Tuning a nanobody against a bacterial ABM domain protein

The starting design is a nanobody that lays its CDR3 loop across helices and a strand of its target, a bacterial ABM domain-containing protein. All structures and binding outcomes here are computed predictions, not measurements.

Target: MAVKIIIVRRVPREKEEDLRPLLLKMRALANTCPGYISGETLINYDDPEERLVISSWRALENWQDWVEDPRRRELQSQVDALLGSETLYSIYYNG

Starting nanobody: EVQLVESGGGLVKPGGSLRLSCAASGRTDSLATMAWFRQAPGKEREFVSAITSGGSTYYADSVKGRFTISRDNAKNSLYLQMNSLRAEDTAVYYCAAILVNLRHFTDGYFRYWGQGTLVTVSS

Folding the sequences together gives this model.
């Protein structure tokens, strides 16, 4: 069953330029993984430092394998160090 | 790649206390959410408590005010202090972990599991 992963980050404007290449690399790596469908980045209209990513996968297990990928772990560590705040994840499926 | 080992289970009388521990080893540098689940005989495994990498704590309604979760990141260890134990707390308690911080704590979301430690609350 396909899943949509809702990923919320807080991105201060002064950090956006440094963050961009890390997130581009992350999406490029995810695109090579089994079960990846698509990714979409949204900006909260009322709070532009809030970023929401919708990451779509063919099955929950595919996303779980991606979470464990050493390349994702390294990039996510760099993202965390840059932002200083936690990334929050939620798992959805089409209702 | 990550191993979890629980300890501290045992037999205790109603009203008693136990402290469960969970030691994480292996590649623990990216552990985000750690949690306790439990499974009583004949029942589905249920969420007990979780703690995020940022220190936020969560509890099932049935244990609020009686159980306290904590973690020691230097030792890669998770703890559950269980006070005012009741017969219905009898279960195998499992340590679980995942590399992302979740909003909801369904057991199928967690990748890493310990073998469990038995807690028996009986007169």
């Amino acid at each position: 069953m396909a899943v949509k992963i809702i990923i919320v980050r807080r991105v201060p404007r002064e950090k956006e330029e440094d963050l961009r290449p890390l997130l581009l690399k992350m999406r490029a790596l995810a695109n090579t993984c089994p079960g990846y469908i698509s990714g979409e980045t949204l900006i909260n209209y009322d709070d532009p430092e809030e970023r929401l990513v919708i990451s779509s996968w063919r099955a929950l297990e595919n996303w779980q394998d991606w979470v464990e990928d050493p390349r994702r772990r390294e990039l996510q560590s760099q993202v965390d160090a840059l932002l200083g705040s936690e990334t929050l994840y939620s798992i959805y499926y089409n209702g | 790649e990550v191993q979890l080992v629980e300890s501290g289970g045992g037999l205790v009388k109603p009203g008693g206390s136990l402290r469960l521990s969970c030691a994480a080893s292996g590649r623990t540098d990216s552990l985000a959410t750690m949690a306790w689940f439990r499974q009583a005989p004949g029942k589905e495994r249920e969420f007990v408590s979780a703690i995020t990498s940022g220190g936020s704590t969560y509890y099932a309604d049935s244990v609020k005010g009686r159980f306290t979760i904590s973690r020691d990141n230097a030792k890669n260890s998770l703890y559950l202090q269980m006070n005012s134990l009741r017969a219905e707390d009898t279960a195998v308690y499992y340590c679980a972990a995942i590399l992302v911080n979740l909003r909801h704590f369904t057991d199928g979301y967690f990748r890493y599991w310990g073998q469990g430690t038995l807690v028996t609350v009986s007169s």

Numbering is sequential along each chain, not by an antibody scheme. The binder's N101 and R103 pair backbone to backbone with target Y89, on the strand. Binder V100 nestles against target W63, V67 and Y89, while binder Y109 covers target L60 and I91. On the helices, binder D29 and R111 form salt bridges with target R73 and D65, respectively, and CDR2 reaches target E86 in a loop.

Each trial mutates the best binder so far, the parent sequence, and its mutations are carried forward only if the prediction improves.

Trial 1. Problem: What comes of T to R at position 52 in CDR2, with L to P at position 99 and R to L at position 103 in CDR3? Solution: Predicted affinity is about the same. Proline gives up target R73, and position 103 trades target L88 for S90 while keeping its backbone pairing. The new arginine picks up target L88, so gains and losses may cancel.

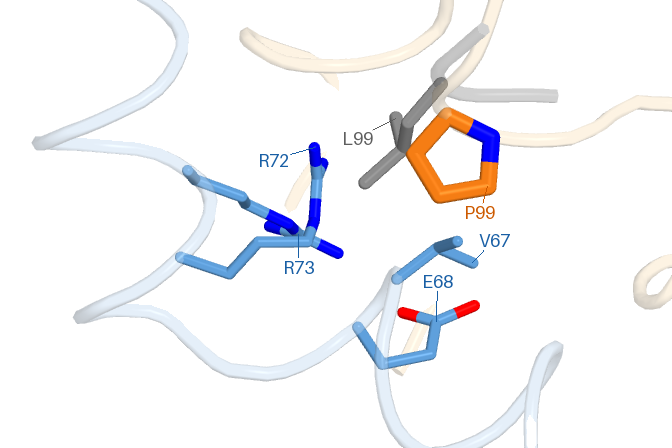
L to P at position 99, with the old side chain gray, the new one orange, and target V67, E68, R72 and R73 blue. In every panel, a dashed line is a polar contact in that particular model; only those that persist from model to model count as bonds in the text.

Trial 2. Problem: How does V to G at position 100 in CDR3 fare? Solution: The design is predicted to bind worse. Valine rests against target W63, V67 and Y89, whereas glycine only grazes the last two. Removing the side chain probably leaves this hydrophobic patch poorly covered.

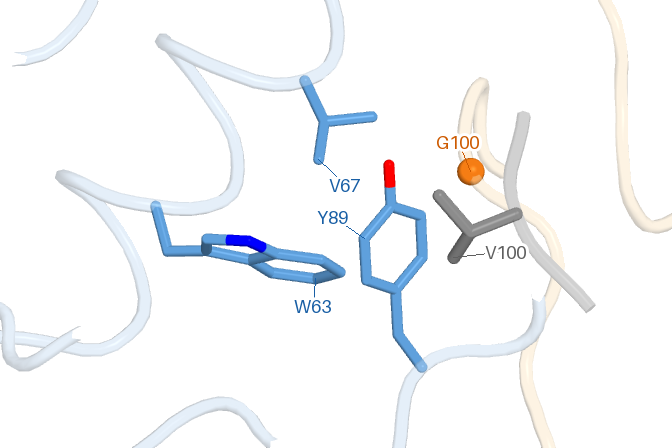
V to G at position 100, beside target W63, V67 and Y89.

Trial 3. Problem: What does H to N at position 104 in CDR3 do? Solution: The predicted effect is positive, and this becomes the parent sequence. Histidine has no stable partner, but asparagine lies against target S90 and hydrogen bonds to the backbone of target I91. Its small amide seems well suited to the strand's exposed backbone.

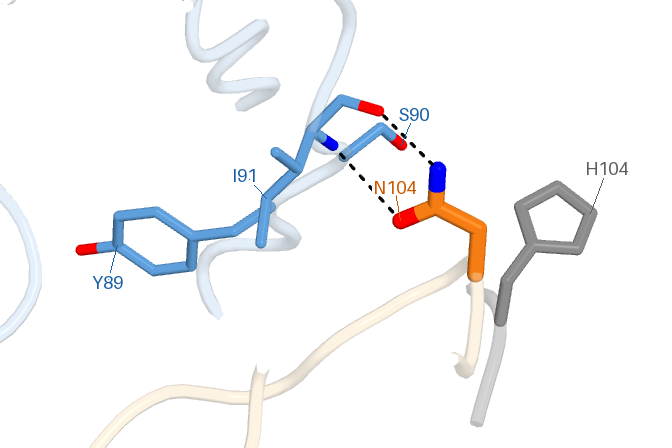
H to N at position 104, beside target Y89, S90 and I91.

Trial 4. Problem: What follows from Y to F at position 109 in CDR3? Solution: Predicted affinity is higher, so F109 joins the parent sequence. Either ring touches target L60 and I91, with a backbone hydrogen bond to target Q64. Shedding the hydroxyl may suit those nonpolar neighbors, and binder L102 now reaches target I91 too.

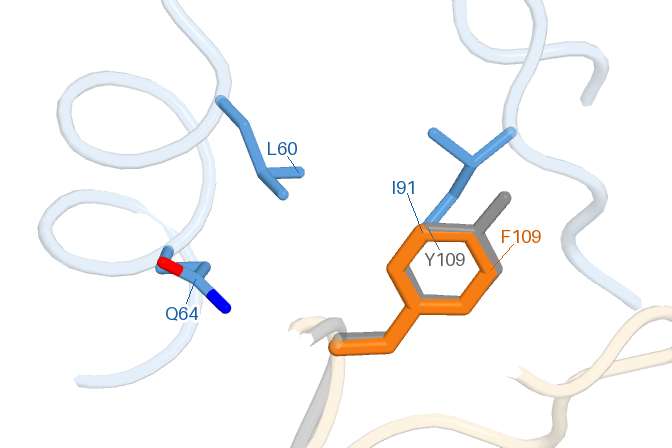
Y to F at position 109, beside target L60, Q64 and I91.

Trial 5. Problem: What if CDR3 takes V to A at position 100, L to S at position 102 and N to Y at position 104? Solution: The combination is computed to be strongly unfavorable. Alanine keeps valine's partners with less bulk, serine swaps contact with target I91 for a hydrogen bond to target Y89's backbone, and tyrosine loses the bond to target I91. Any of these could contribute.

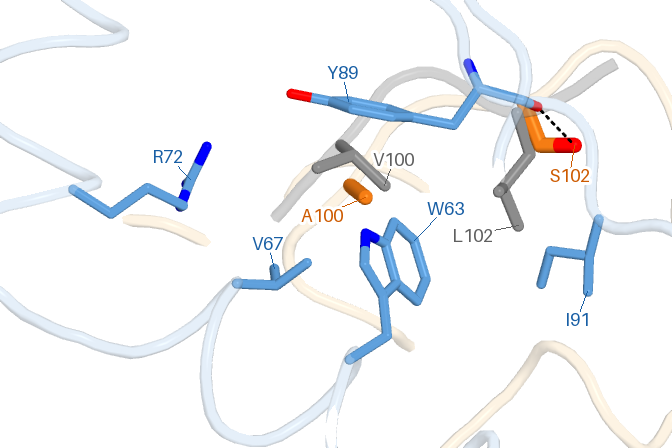
V to A at position 100 and L to S at position 102, with target W63, V67, R72, Y89 and I91.

Trial 6. Problem: How about G to N at position 54 in CDR2, plus L to V at position 102 and F to I at position 109 in CDR3? Solution: Predicted affinity is lower. Binder positions 52, 54 and 56 lose their hydrogen bonds to target E86, though binder S53 gains one. Valine merely brushes the target, and isoleucine misses target L60. The cost cannot be assigned to one mutation.

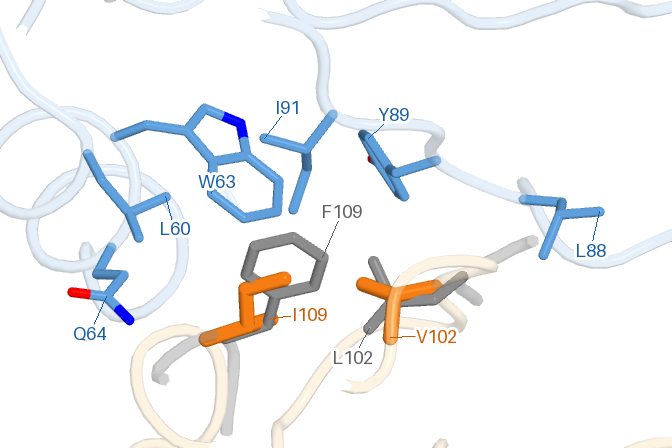
F to I at position 109 and L to V at position 102, with target L60, W63, Q64, L88, Y89 and I91.

Trial 7. Problem: What is the effect of L to F at position 99 in CDR3? Solution: The predicted effect is negative. Phenylalanine meets target E68 and R73 just as leucine does, so the larger ring finds no new partner. Binder L102 slips away from target I91, but the contacts offer no clear explanation.

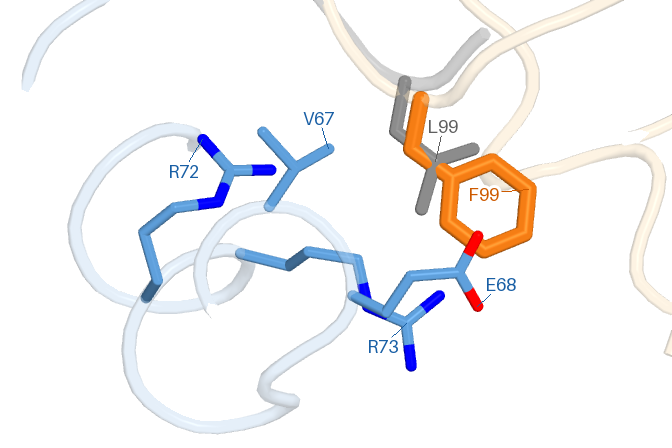
L to F at position 99, beside target V67, E68, R72 and R73.

Trial 8. Problem: Where does G to E at position 108 in CDR3 lead? Solution: Predicted binding is essentially unchanged, and the parent sequence stays. The hydrogen bond to target Q64 comes from the binder's backbone, which either residue can supply. Binder L102 again loses target I91, suggesting that this loss alone need not be costly.

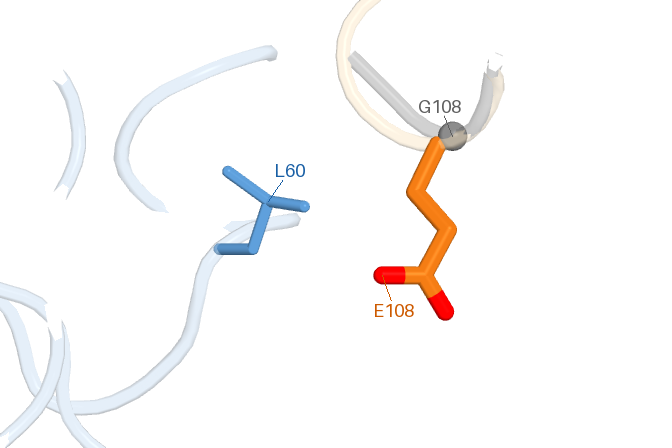
G to E at position 108, near target L60.

Trial 9. Problem: What happens with A to G at position 32 in CDR1? Solution: The predicted effect is neutral, so the mutation is set aside. Neither residue holds a lasting contact with the target. Elsewhere, binder I98 gains target W63 while binder L102 loses target I91, perhaps an even trade.

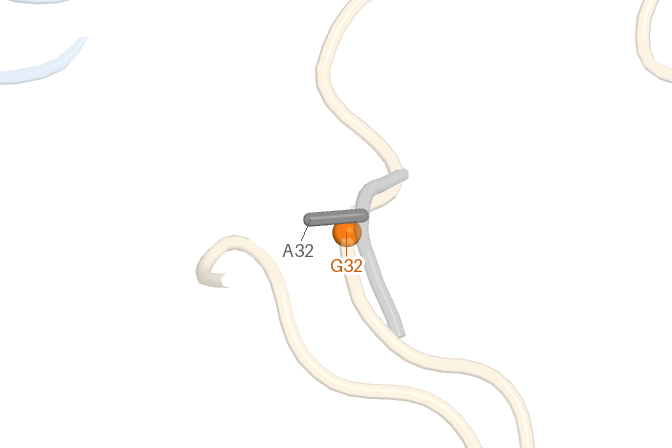
A to G at position 32, with no target residue close enough to draw.

Trial 10. Problem: What does V to I at position 100 in CDR3 bring? Solution: The design is predicted to bind far worse. Isoleucine touches the same target W63, V67 and Y89, and only binder R111's contact with target Q64 disappears. That hardly explains so large a drop, but the site may be too snug for an extra carbon.

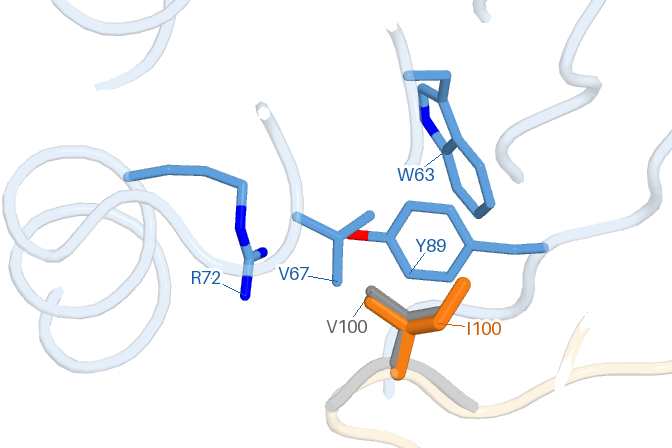
V to I at position 100, beside target W63, V67, R72 and Y89.

Trial 11. Problem: How does R to W at position 27 in CDR1 combine with L to W at position 102 and R to H at position 111 in CDR3? Solution: Predicted affinity is much lower. Binder W27 leans on target R73, and binder W102 spreads over target W63, Y89, S90 and I91, but histidine forfeits the salt bridge to target D65. Crowding or the lost charge pair may outweigh the added contact.

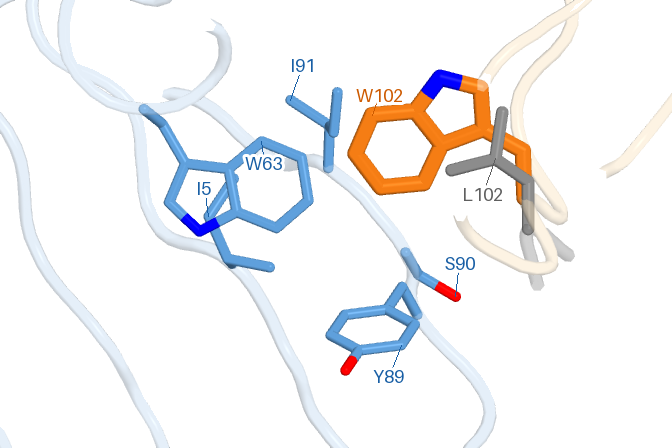
L to W at position 102, with target I5, W63, Y89, S90 and I91.

Trial 12. Problem: What results from N to I at position 101, R to W at position 103 and Y to D at position 112, all in CDR3? Solution: The predicted effect is strongly negative. Backbone pairing with target Y89 survives, but isoleucine's side chain cannot hydrogen bond to target E86, and binder T52 and S56 let go of it too. Aspartate replaces a hydrogen bond to target E68 with a nearby like charge. Both changes plausibly hurt, though neither is isolated.

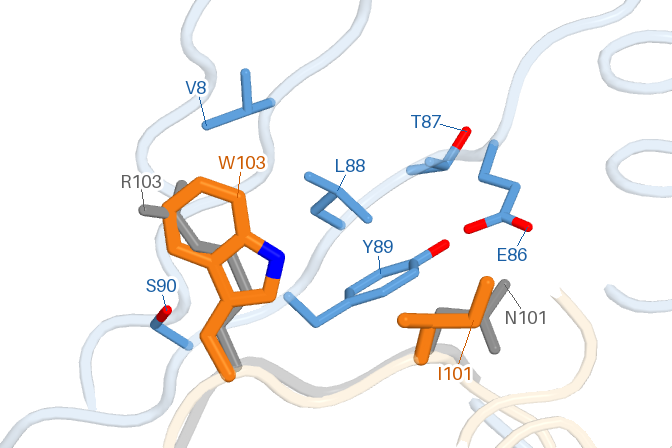
N to I at position 101 and R to W at position 103, with target V8 and E86 through S90.

Trial 13. Problem: How does the design respond to F to N at position 109 in CDR3? Solution: It is predicted to bind much worse. Asparagine still touches target I91 but loses target L60 and the backbone hydrogen bond to target Q64. A short polar group seems unable to span the nonpolar surface between helix and strand.

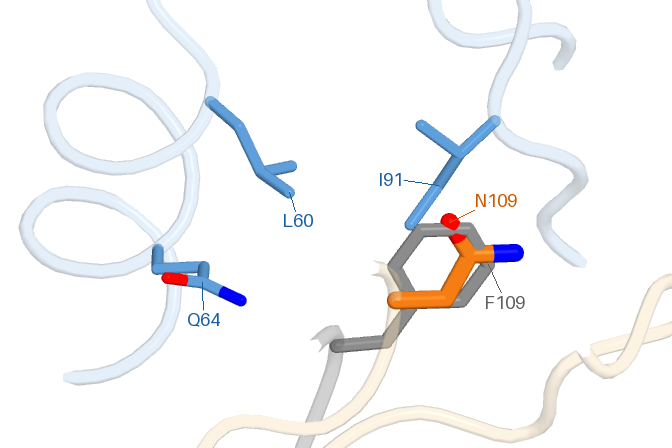
F to N at position 109, beside target L60, Q64 and I91.

Trial 14. Problem: What comes of A to G at position 32 in CDR1, with L to F at position 99 and G to E at position 108 in CDR3? Solution: The set is computed to be favorable, and all three enter the parent sequence. Binder F99 keeps target E68 and R73 and adds a backbone hydrogen bond to target R72. Binder D29 gains one to target R73, and binder I98 meets target W63. Singly, these mutations are neutral or unfavorable in the predictions, so the benefit appears cooperative, perhaps through the loops settling differently.

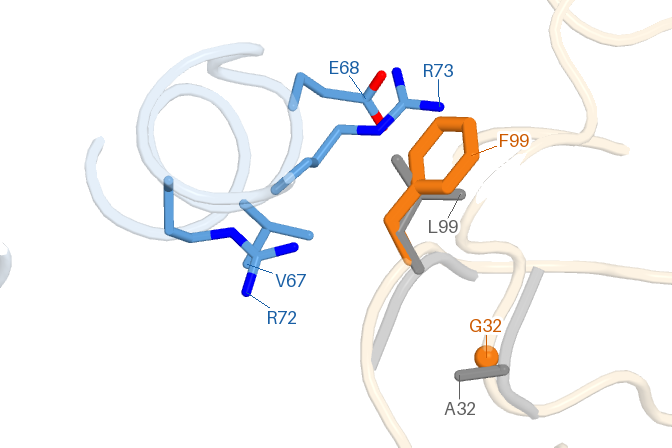
L to F at position 99 and A to G at position 32, with target V67, E68, R72 and R73.

Trial 15. Problem: What about V to F at position 100 in CDR3? Solution: Predicted affinity is far lower. The ring keeps target V67 and Y89 and reaches target I91, but both it and binder I98 lose target W63. It probably cannot fit where valine sits.

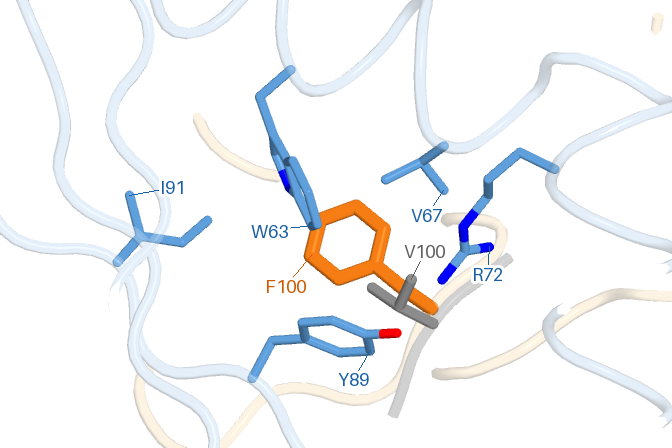
V to F at position 100, beside target W63, V67, R72, Y89 and I91.

Trial 16. Problem: How does N to F at position 104 in CDR3 turn out? Solution: The mutation is computed to be unfavorable. Phenylalanine still lies against target S90, but its ring cannot hydrogen bond to target I91's backbone. With other contacts unchanged, that bond is the likely source of asparagine's advantage.

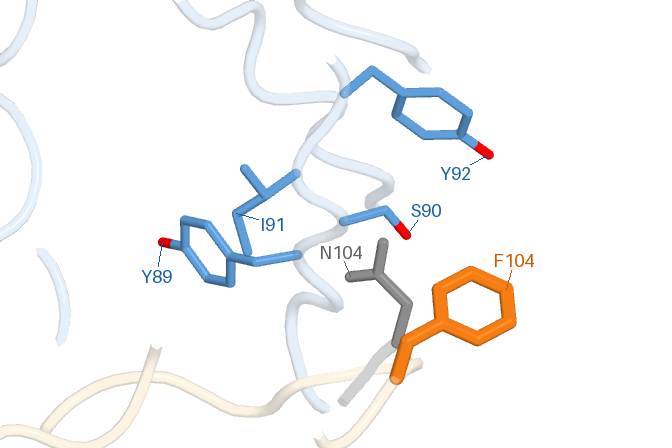
N to F at position 104, beside target Y89, S90, I91 and Y92.

Trial 17. Problem: What if CDR3 takes N to S at position 101, R to G at position 103 and E to S at position 108? Solution: The design is predicted to bind worse. The serines preserve the hydrogen bonds to target E86, Y89 and Q64, while glycine keeps its backbone pairing but loses target L88. That loss or a floppier loop could be responsible, though the mutations are not separated.

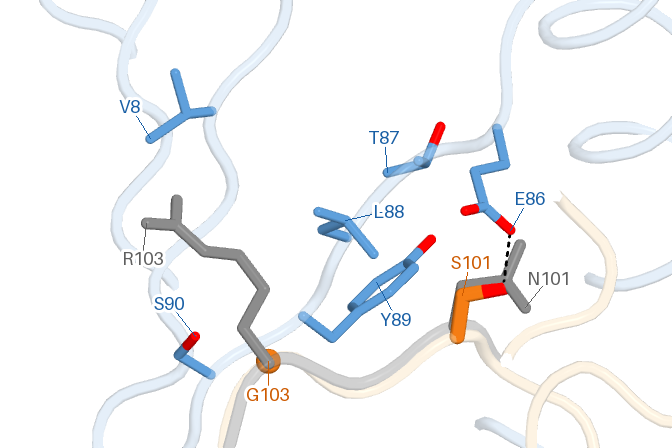
N to S at position 101 and R to G at position 103, with target V8 and E86 through S90.

Trial 18. Problem: What follows from D to Y at position 29 in CDR1, with N to F at position 101 and R to N at position 111 in CDR3? Solution: The predicted effect is large and negative. The salt bridges to target R73 and D65 vanish, as does position 101's hydrogen bond to target E86. Binder N111 hydrogen bonds to target Q64 and E68, apparently too little to offset the combined losses.

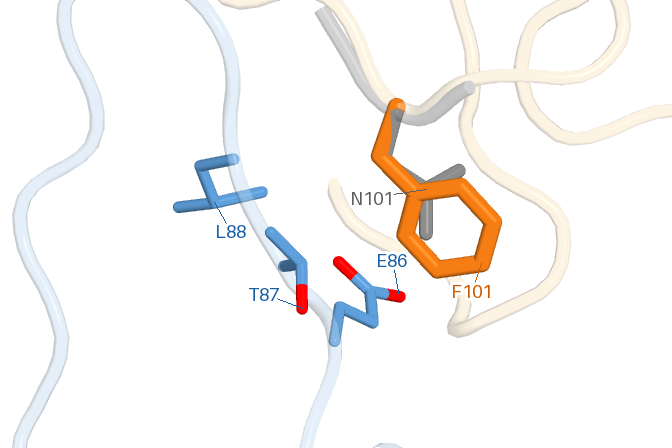
N to F at position 101, beside target E86, T87 and L88.

Trial 19. Problem: What does L to Y at position 102 in CDR3 do? Solution: Predicted affinity is much lower. Leucine rests on target Y89 in this parent sequence, whereas tyrosine turns to target W63 and I91. Binder I98 loses target W63, and binder D29 loses its backbone bond to target R73, suggesting that the ring disturbs the wider fit.

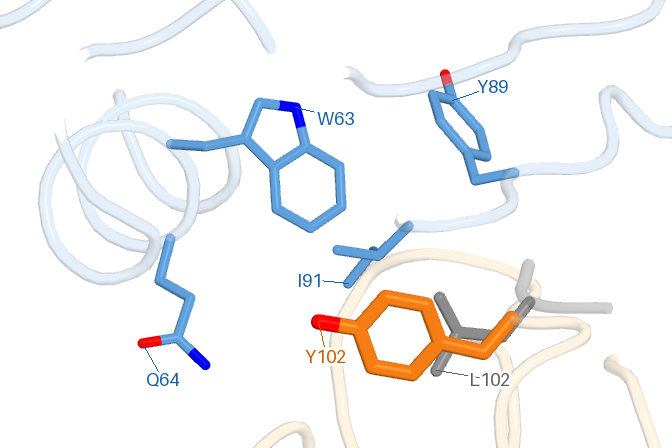
L to Y at position 102, beside target W63, Q64, Y89 and I91.

The best design comes from trial 14 and is predicted to bind far better than the start, with a confidently modelled interface. It carries A to G at position 32, L to F at position 99, H to N at position 104, G to E at position 108 and Y to F at position 109.

Final nanobody: EVQLVESGGGLVKPGGSLRLSCAASGRTDSLGTMAWFRQAPGKEREFVSAITSGGSTYYADSVKGRFTISRDNAKNSLYLQMNSLRAEDTAVYYCAAIFVNLRNFTDEFFRYWGQGTLVTVSS

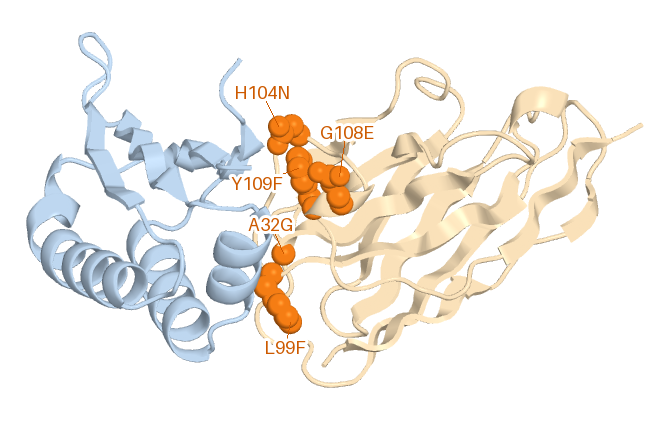
The final complex, with the target pale blue, the binder pale orange and side chains that differ from the start as orange spheres.

So what does this target want? The predictions favor a CDR3 that pairs with the backbone of target Y89 through binder positions 101 and 103, and adds a small amide at 104 to bond with target I91's backbone. They also favor carefully sized nonpolar side chains: valine at 100 against target W63, V67 and Y89, leucine at 102, and phenylalanine at 109 across target L60 and I91. Binder F99 helps only in the combination with G32 and E108.

Around that core, the favored designs give the target's charges a partner: binder D29 for target R73, binder R111 for target D65, binder Y112 for target E68, and binder N101 with CDR2 for target E86. This advice is less certain, since those positions change only alongside others.

The predictions disfavor shrinking or enlarging binder V100, bulky aromatics at 102 or 104, and a short polar residue at 109. More tentatively, they argue against a hydrophobic side chain at 101 or an acid beside target E68.